Target, NrdH-redoxin from Acidimicrobiia: MTQGADDQGWVDQDSATVAVDVYWRPGCPFCSVLFRSLRRAGLPMREVNIWEDPDAAAFVRAHARGNETVPTVDVAGTVLVNPPAKAVLAYAADAGIALGEPEG

Starting design, an 80-residue minibinder: SLSEDEIIAINIRRMAEIVEEFAEEEGPEAAEKVAKEFVKEFARQLGVLEKSKEEIREILEKYLEDDNELALKFADKYLQ

Computed backbone of the complex, before any changes:
Amino acid sequence: MTQGADDQGWVDQDSATVAVDVYWRPGCPFCSVLFRSLRRAGLPMREVNIWEDPDAAAFVRAHARGNETVPTVDVAGTVLVNPPAKAVLAYAADAGIALGEPEG
Amino acid sequence: SLSEDEIIAINIRRMAEIVEEFAEEEGPEAAEKVAKEFVKEFARQLGVLEKSKEEIREILEKYLEDDNELALKFADKYLQ
């Protein structure tokens, strides 16, 4: 498997088609717990910091009636608000998203 | 999109699950400490303070249906 020194393998090739987006913010303890579990499972995901991305913050507010509730996870178009890792992994499996290696 | 009540139910369930994991891994005193920290952060994020303890119980029963035991125990202990 190419971890590739230049991200030429699995990351760039699949980033436009990565079907899991995890919306988070600095200092969020729910987010830290979720990331730990999802990274250990090898779930390919994009980590989207809503404090650095106004469109991402707006996306989260749209799913929580104006609140910036994080973590919010978009699994192939299905949005989960503050889910446990097992729910994210179950939805990913249902969507056919394969687990990758931890680096990737 | 989720209503405010659904978000409250989801967040309480998530806190209850995390606290249970801490109790299993680190013991009841560590779980108690993290529970109080999460309750403070949750109350700050959402206006749960505007709801009575009975309203919170009704919300949990409505939105979590059969998967509500941990959330109800947590709410009874820390939000009441």
């Amino acid at each position: 498997m190419t971890q590739g020194a230049d991200d030429q393998g699995w990351v760039d090739q699949d980033s436009a088609t990565v079907a899991v987006d995890v919306y988070w913010r600095p200092g969020c303890p729910f987010c830290s717990v979720l990331f730990r579990s999802l990274r250990r499972a090898g779930l390919p995901m994009r980590e989207v910091n809503i404090w650095e991305d106004p469109d991402a913050a707006a996306f989260v507010r749209a799913h929580a009636r104006g609140n910036e509730t994080v973590p919010t996870v978009d699994v192939a178009g299905t949005v989960l608000v503050n889910p446990p890792a097992k729910a994210v992994l179950a939805y990913a499996a249902d969507a056919g998203i394969a687990l990758g290696e931890p680096e990737g | 999109s989720l209503s405010e009540d659904e978000i409250i139910a989801i967040n309480i369930r998530r806190m209850a699950e995390i606290v249970e994991e801490f109790a299993e891994e680190e013991g009841p005193e560590a779980a108690e400490k993290v529970a109080k920290e999460f309750v403070k952060e949750f109350a700050r994020q959402l206006g749960v303070l505007e709801k009575s303890k009975e309203e919170i119980r009704e919300i949990l029963e409505k939105y979590l249906e059969d998967d509500n035991e941990l959330a109800l125990k947590f709410a009874d202990k820390y939000l009441q």

The site runs from the target's P29, F30 and V33 to its H63, A64, V81, N82 and P84. The binder's first helix covers much of it: I7 meets target A64, N11 hydrogen-bonds to target N82, and R14, M15 and I18 gather around target F30. From the second helix, binder F38 rests against target P29 and F30.

All structures and binding effects here are computed, not measured. Each mutant is compared with the parent sequence, meaning the best design so far, and every replacement is in the binder.

## Mutant 1

Problem: How would you describe the predicted impact of L2E + R14S on binding?

Solution: Negative, most likely. In the parent, L2 touches target V81 and shares a backbone hydrogen bond with H63, while R14 lies across target F30, N82 and P84. The mutant cannot be placed reliably. Serine probably lacks arginine's reach, though a charge beside V81 could also hurt.

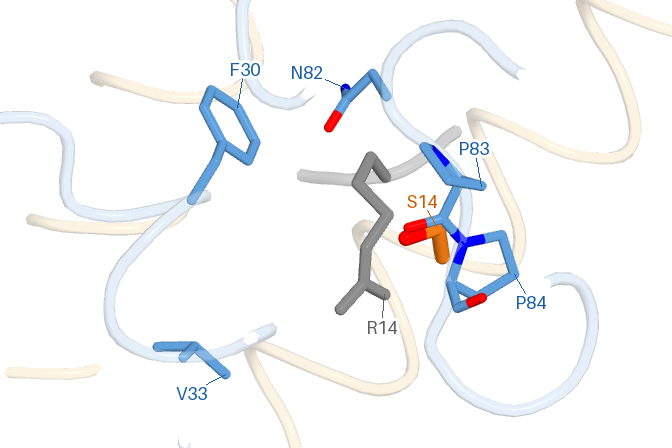
R14S near target F30, N82 and P84, with the old side chain gray, the new one orange and the target's residues blue. In every panel, a dashed line is a polar contact in that particular model; only those that persist from model to model count as bonds in the text.

## Mutant 2

Problem: Is R14I + E41Y predicted to bind more strongly than the parent sequence?

Solution: No, more weakly, and its position is uncertain. E41 has no lasting hold on the target in this parent, so suspicion falls on R14I. Short, branched isoleucine may not span target F30, N82 and P84.

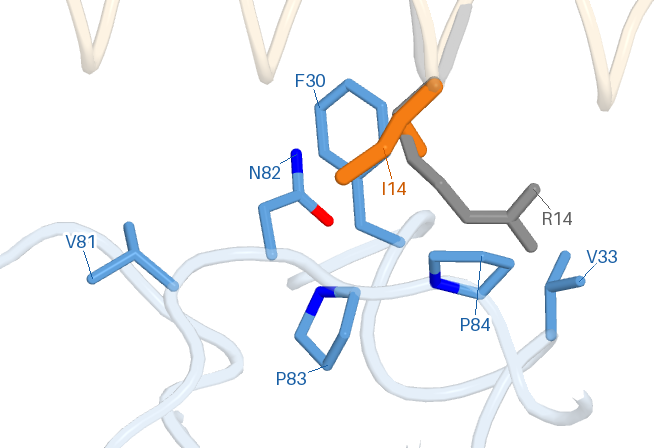
R14I laid onto the parent's pose, near target F30, N82 and P84.

## Mutant 3

Problem: Characterise the computed effect of I10M + E17K on binding.

Solution: Unfavourable: predicted binding suffers. I10 rests against target N82, and E17 grazes target P84. One replacement adds flexibility and the other reverses a charge, but with no dependable model of the complex, the cause stays open.

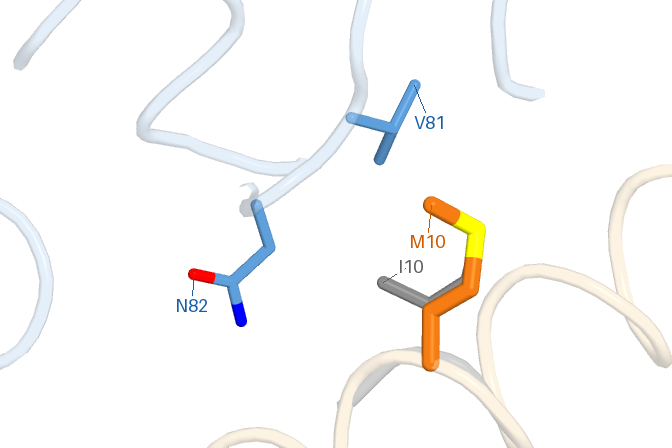
I10M laid onto the parent's pose, beside target V81 and N82.

## Mutant 4

Problem: In the model, does E37V + Q45N tighten or loosen the complex?

Solution: It tightens the modelled complex, and both replacements are carried forward. The contacts do not explain why. Position 37 has no regular partner before or after, and shortening Q45 to asparagine removes a faint touch on target R25.

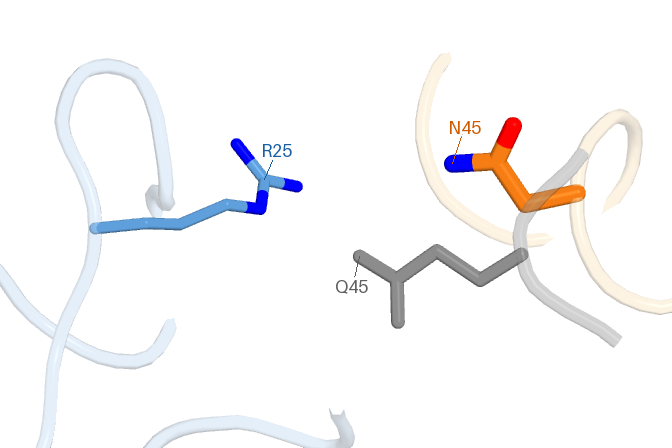
Q45N beside target R25.

## Mutant 5

Problem: What impact is F38Y + F42E expected to have on binding?

Solution: Strongly negative, most likely, with no trustworthy placement. F38 sits against target P29 and F30, and F42 brushes F30. Adding a hydroxyl and a charge beside this nonpolar patch plausibly makes it costlier to bury.

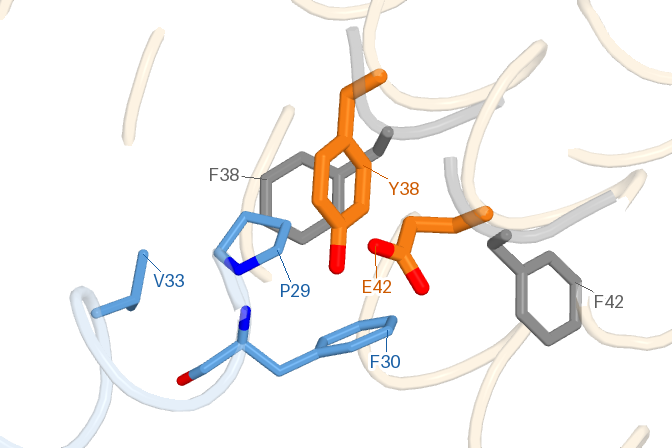
F38Y + F42E laid onto the parent's pose, near target P29, F30 and V33.

## Mutant 6

Problem: Is I7L + L64P + D76E a stronger predicted binder than the parent sequence?

Solution: No, weaker. Where I7 rests on target A64, L7 only skims A64, N67, T69 and V81, although R14 gains a hydrogen bond to the backbone of target P83. Binder positions 64 and 76 make no sustained contact, but proline at 64 may disrupt the third helix.

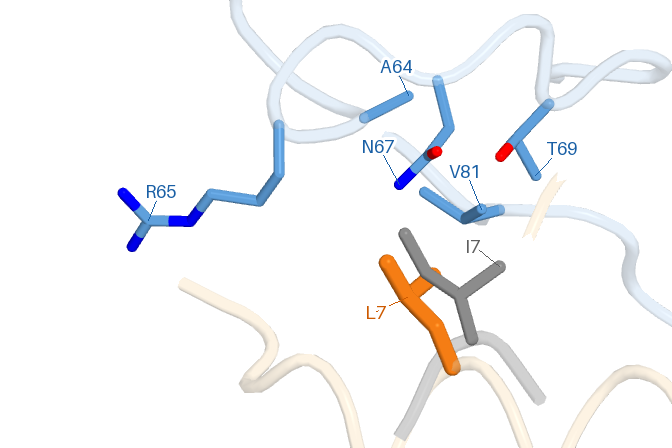
I7L among target A64, R65, N67, T69 and V81.

## Mutant 7

Problem: Characterise the modelled effect of L2S + I7L on binding.

Solution: Unfavourable: predicted binding drops, and the arrangement is unresolved. The parent's L2 and I7 cover target V81 and A64. Leucine keeps position 7 hydrophobic, so losing the nonpolar side chain at position 2 is the likelier cause.

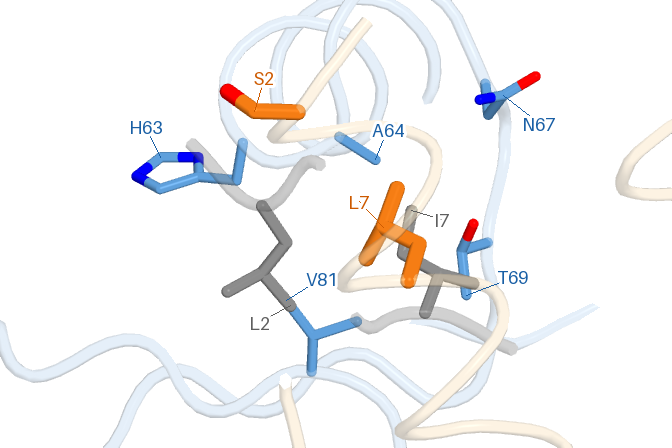
L2S + I7L near target H63, A64 and V81.

## Mutant 8

Problem: Does L2Y + R14A + F22A tighten or loosen the computed complex?

Solution: It loosens the computed complex greatly, leaving no reliable pose. Alanine cannot match R14's reach over target F30, N82 and P84, and tyrosine may fit poorly against target V81. F22 has no stable target contact, but could support the binder's fold.

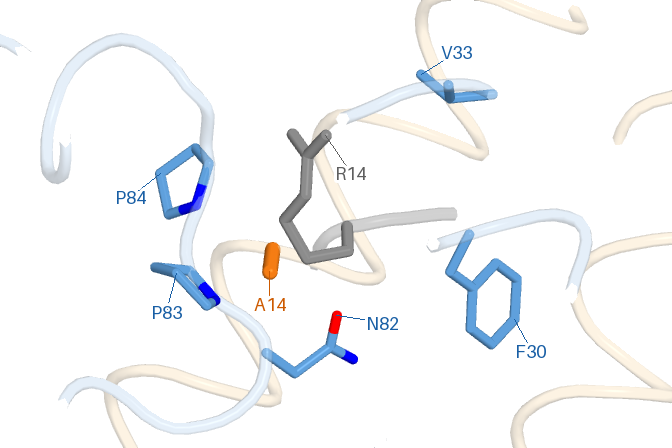
R14A near target F30, N82 and P84.

## Mutant 9

Problem: How would you describe the predicted impact of S3D + I10E + N11R?

Solution: Very negative, most likely, and the binder's placement is unclear. S3 lightly touches target R65, I10 skims V81 and N82, and N11 hydrogen-bonds to N82. All three become charged, and arginine is probably too long to reproduce asparagine's bond.

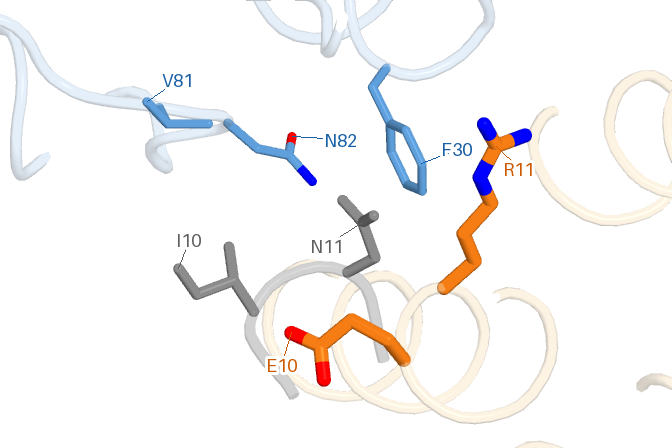
I10E + N11R near target F30, V81 and N82.

## Mutant 10

Problem: Is I7L + N68S expected to bind more strongly than the parent sequence?

Solution: Yes, stronger in the model, and it becomes the parent. L7 keeps target A64 and adds R65 and V81, while binder position 68 still has no regular partner. Elsewhere, N45 gains a backbone hydrogen bond with target T69, and R44 settles against target R25 despite their like charges. I7L also appears in mutants 6 and 7, so its companions evidently matter.

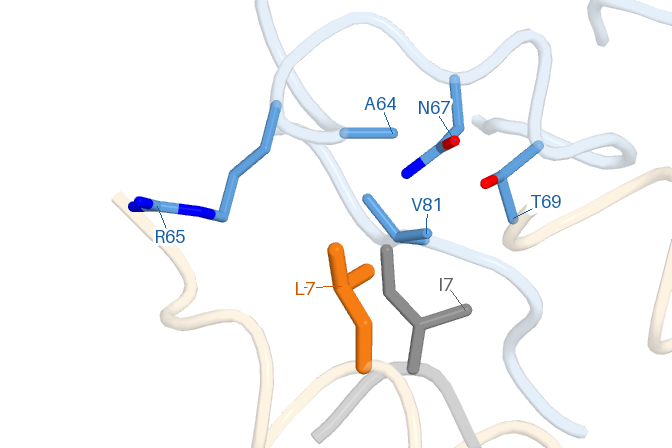
I7L beside target A64, R65, N67, T69 and V81.

## Mutant 11

Problem: Characterise the computed effect of M15A + F38V + G47P on binding.

Solution: Favourable: predicted binding improves, and all three stay. Though smaller, A15 still meets target F30, and V38 still meets P29 and F30. Binder F42 now rests on F30 too, so trimming its neighbours may let the helices sit closer. P47 gives up glycine's passing contact with target N67, but may stiffen the loop.

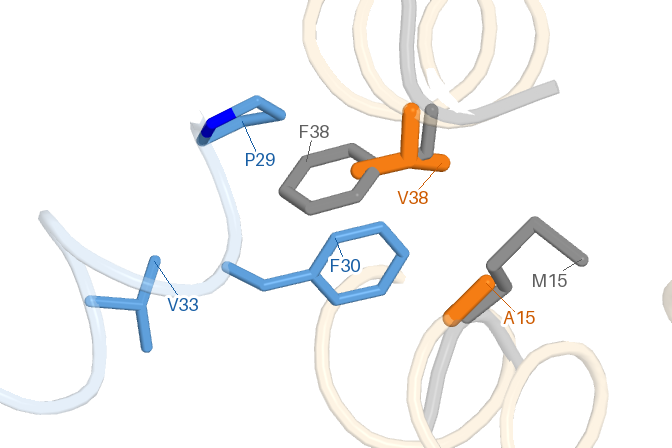
M15A + F38V near target P29, F30 and V33.

## Mutant 12

Problem: In the model, does F42S + R44F tighten or loosen the complex?

Solution: It loosens the modelled complex. S42 only grazes target F30, which F42 covers in the parent. F44 removes the like-charge pairing with target R25 but loses the contact too. The lost packing probably outweighs any relief from repulsion.

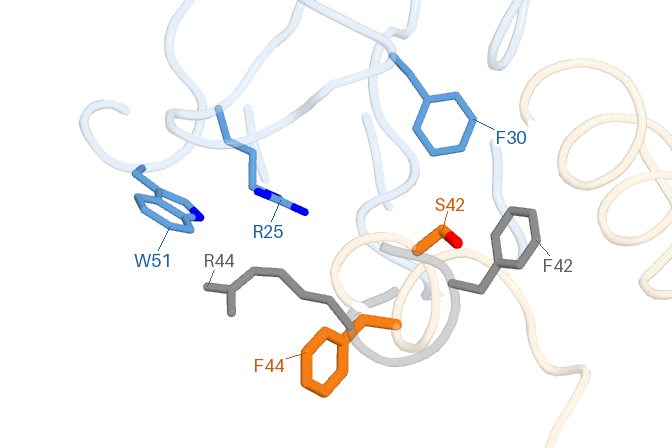
F42S + R44F near target R25, F30 and W51.

## Mutant 13

Problem: What impact is F42M + L46A expected to have on binding?

Solution: Strongly positive, most likely, and this is the new parent sequence. M42 keeps the contact with target F30, and A46, like leucine, just brushes target N67. The gains lie elsewhere: L2 makes a backbone hydrogen bond with target R65, and L7 nestles against target N67 and T69. Flexible methionine and small alanine may together let the binder seat better.

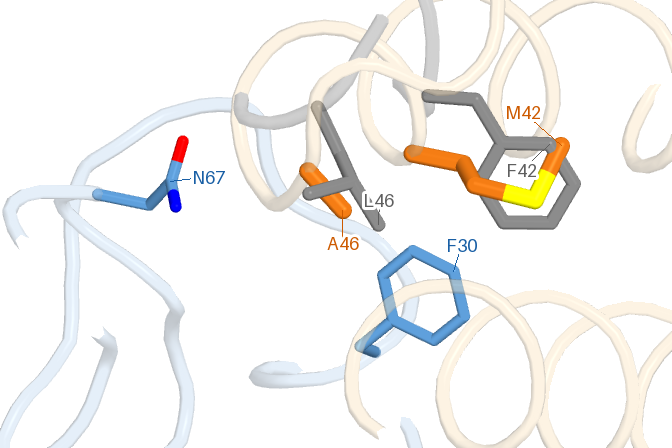
F42M + L46A near target F30 and N67.

## Mutant 14

Problem: Is R14F + V37L a stronger predicted binder than the parent sequence?

Solution: No, far weaker, with no convincing placement. A rigid ring may not follow arginine's path across target F30, N82 and P84. In this parent V37 lies against target P29, so the larger leucine could also crowd the interface.

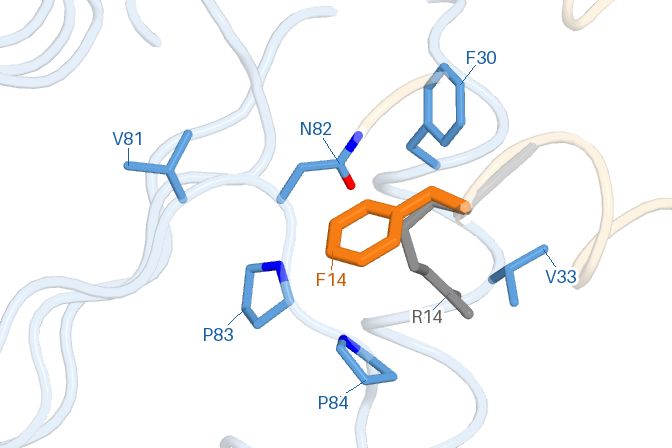
R14F laid onto the parent's pose, near target F30, N82 and P84.

## Mutant 15

Problem: Characterise the modelled effect of I10V + R14W + E41R on binding.

Solution: Very unfavourable: predicted binding falls sharply, and the pose changes. In this parent, E41 forms a salt bridge and a backbone hydrogen bond with target R25, and lies along G27 through F30. R41 instead touches target F30 and hydrogen-bonds to N82 and the V70 backbone. W14 shifts to target L80, P83, P84 and A87, while V10 loses isoleucine's light contacts. Charge reversal and added bulk may both drive the move.

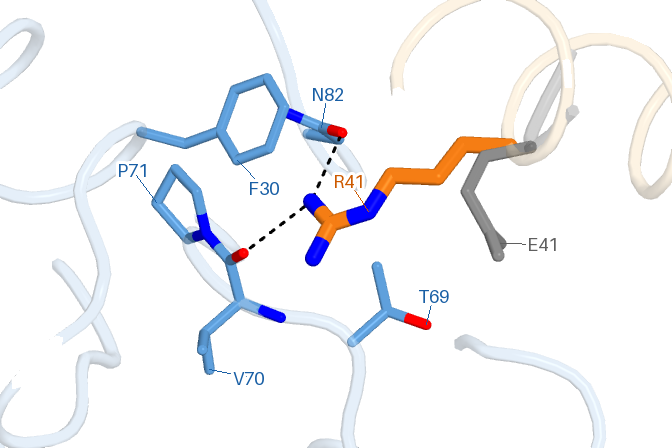
E41R with the old binder laid onto the new pose, near target F30, V70 and N82.

## Mutant 16

Problem: Does R14D + N45E tighten or loosen the computed complex?

Solution: It loosens the computed complex severely, and no pose is dependable. The parent's N45 hydrogen-bonds with target R25, T69 and the V70 backbone. Glutamate is longer and lacks the amide's hydrogen-bond donor, while aspartate is probably too short and polar to replace R14 against target F30.

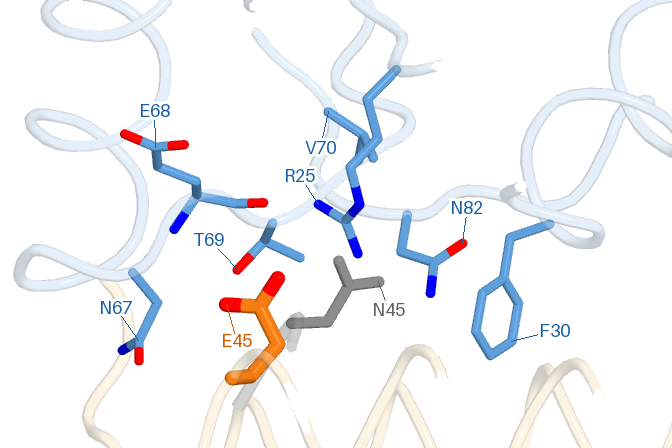
N45E laid onto the parent's pose, near target R25, T69 and V70.

## Mutant 17

Problem: How would you describe the predicted impact of M42E + A46N?

Solution: Strongly negative, most likely. E42 loses methionine's contact with target F30, while N46 still only skims target N67. Binder E41 and N45 also lose hydrogen bonds to target R25, and E41 leaves target C28. As in mutant 5, glutamate seems ill suited to the nonpolar surface facing position 42.

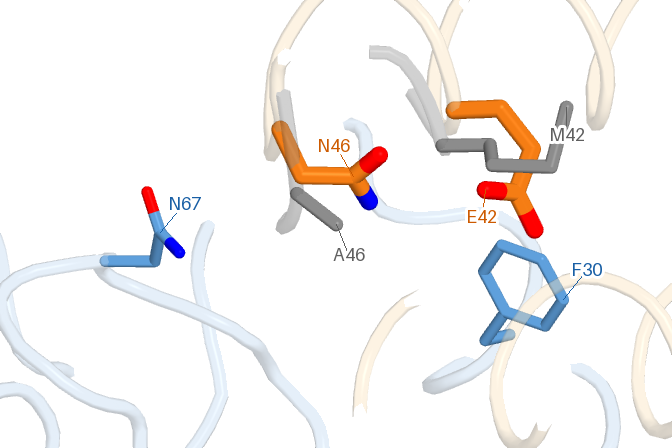
M42E + A46N near target F30 and N67.

## Mutant 18

Problem: Is R14W + A46N expected to bind more strongly than the parent sequence?

Solution: No, much more weakly in the model, and its position is uncertain. Tryptophan may be too bulky for R14's place among target F30, N82 and P84, and asparagine enlarges a residue near target N67. Each also appears in another poor mutant, so neither can be singled out.

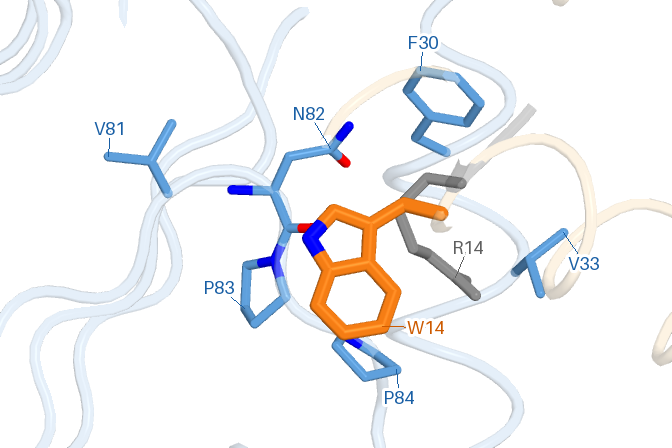
R14W near target F30, N82 and P84.

## What the target wants

The best design is mutant 13: SLSEDELIAINIRRAAEIVEEFAEEEGPEAAEKVAKVVVKEMARNAPVLEKSKEEIREILEKYLEDDSELALKFADKYLQ

It carries I7L + M15A + E37V + F38V + F42M + Q45N + L46A + G47P + N68S. It has a confidently modelled interface and is predicted to bind far better than the start.

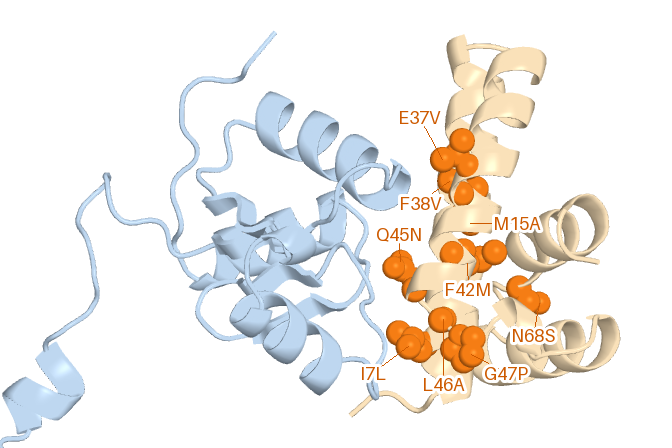
The final complex, with the target pale blue, the binder pale orange and side chains that differ from the start as orange spheres.

No replacement is tested alone, so individual preferences are inferences. Around target P29, F30 and V33, the predictions favor nonpolar side chains of modest size: binder A15, I18, V37, V38 and M42. They also favor leucines at binder positions 2 and 7, against target V81 and the stretch from A64 to T69, with a small residue at 46.

The favored polar residues each have a particular fit. Binder N11 offers an amide to target N82, E41 an acid to target R25, and N45 a short amide between target R25, T69 and V70. Long, flexible R14 spans target F30, N82 and P84, and every mutant replacing it fares worse.

The predictions argue against replacing R14, making position 42 polar, reversing the charge at 41, introducing charges at 10, 11 or 45, and putting proline in the binder's third helix.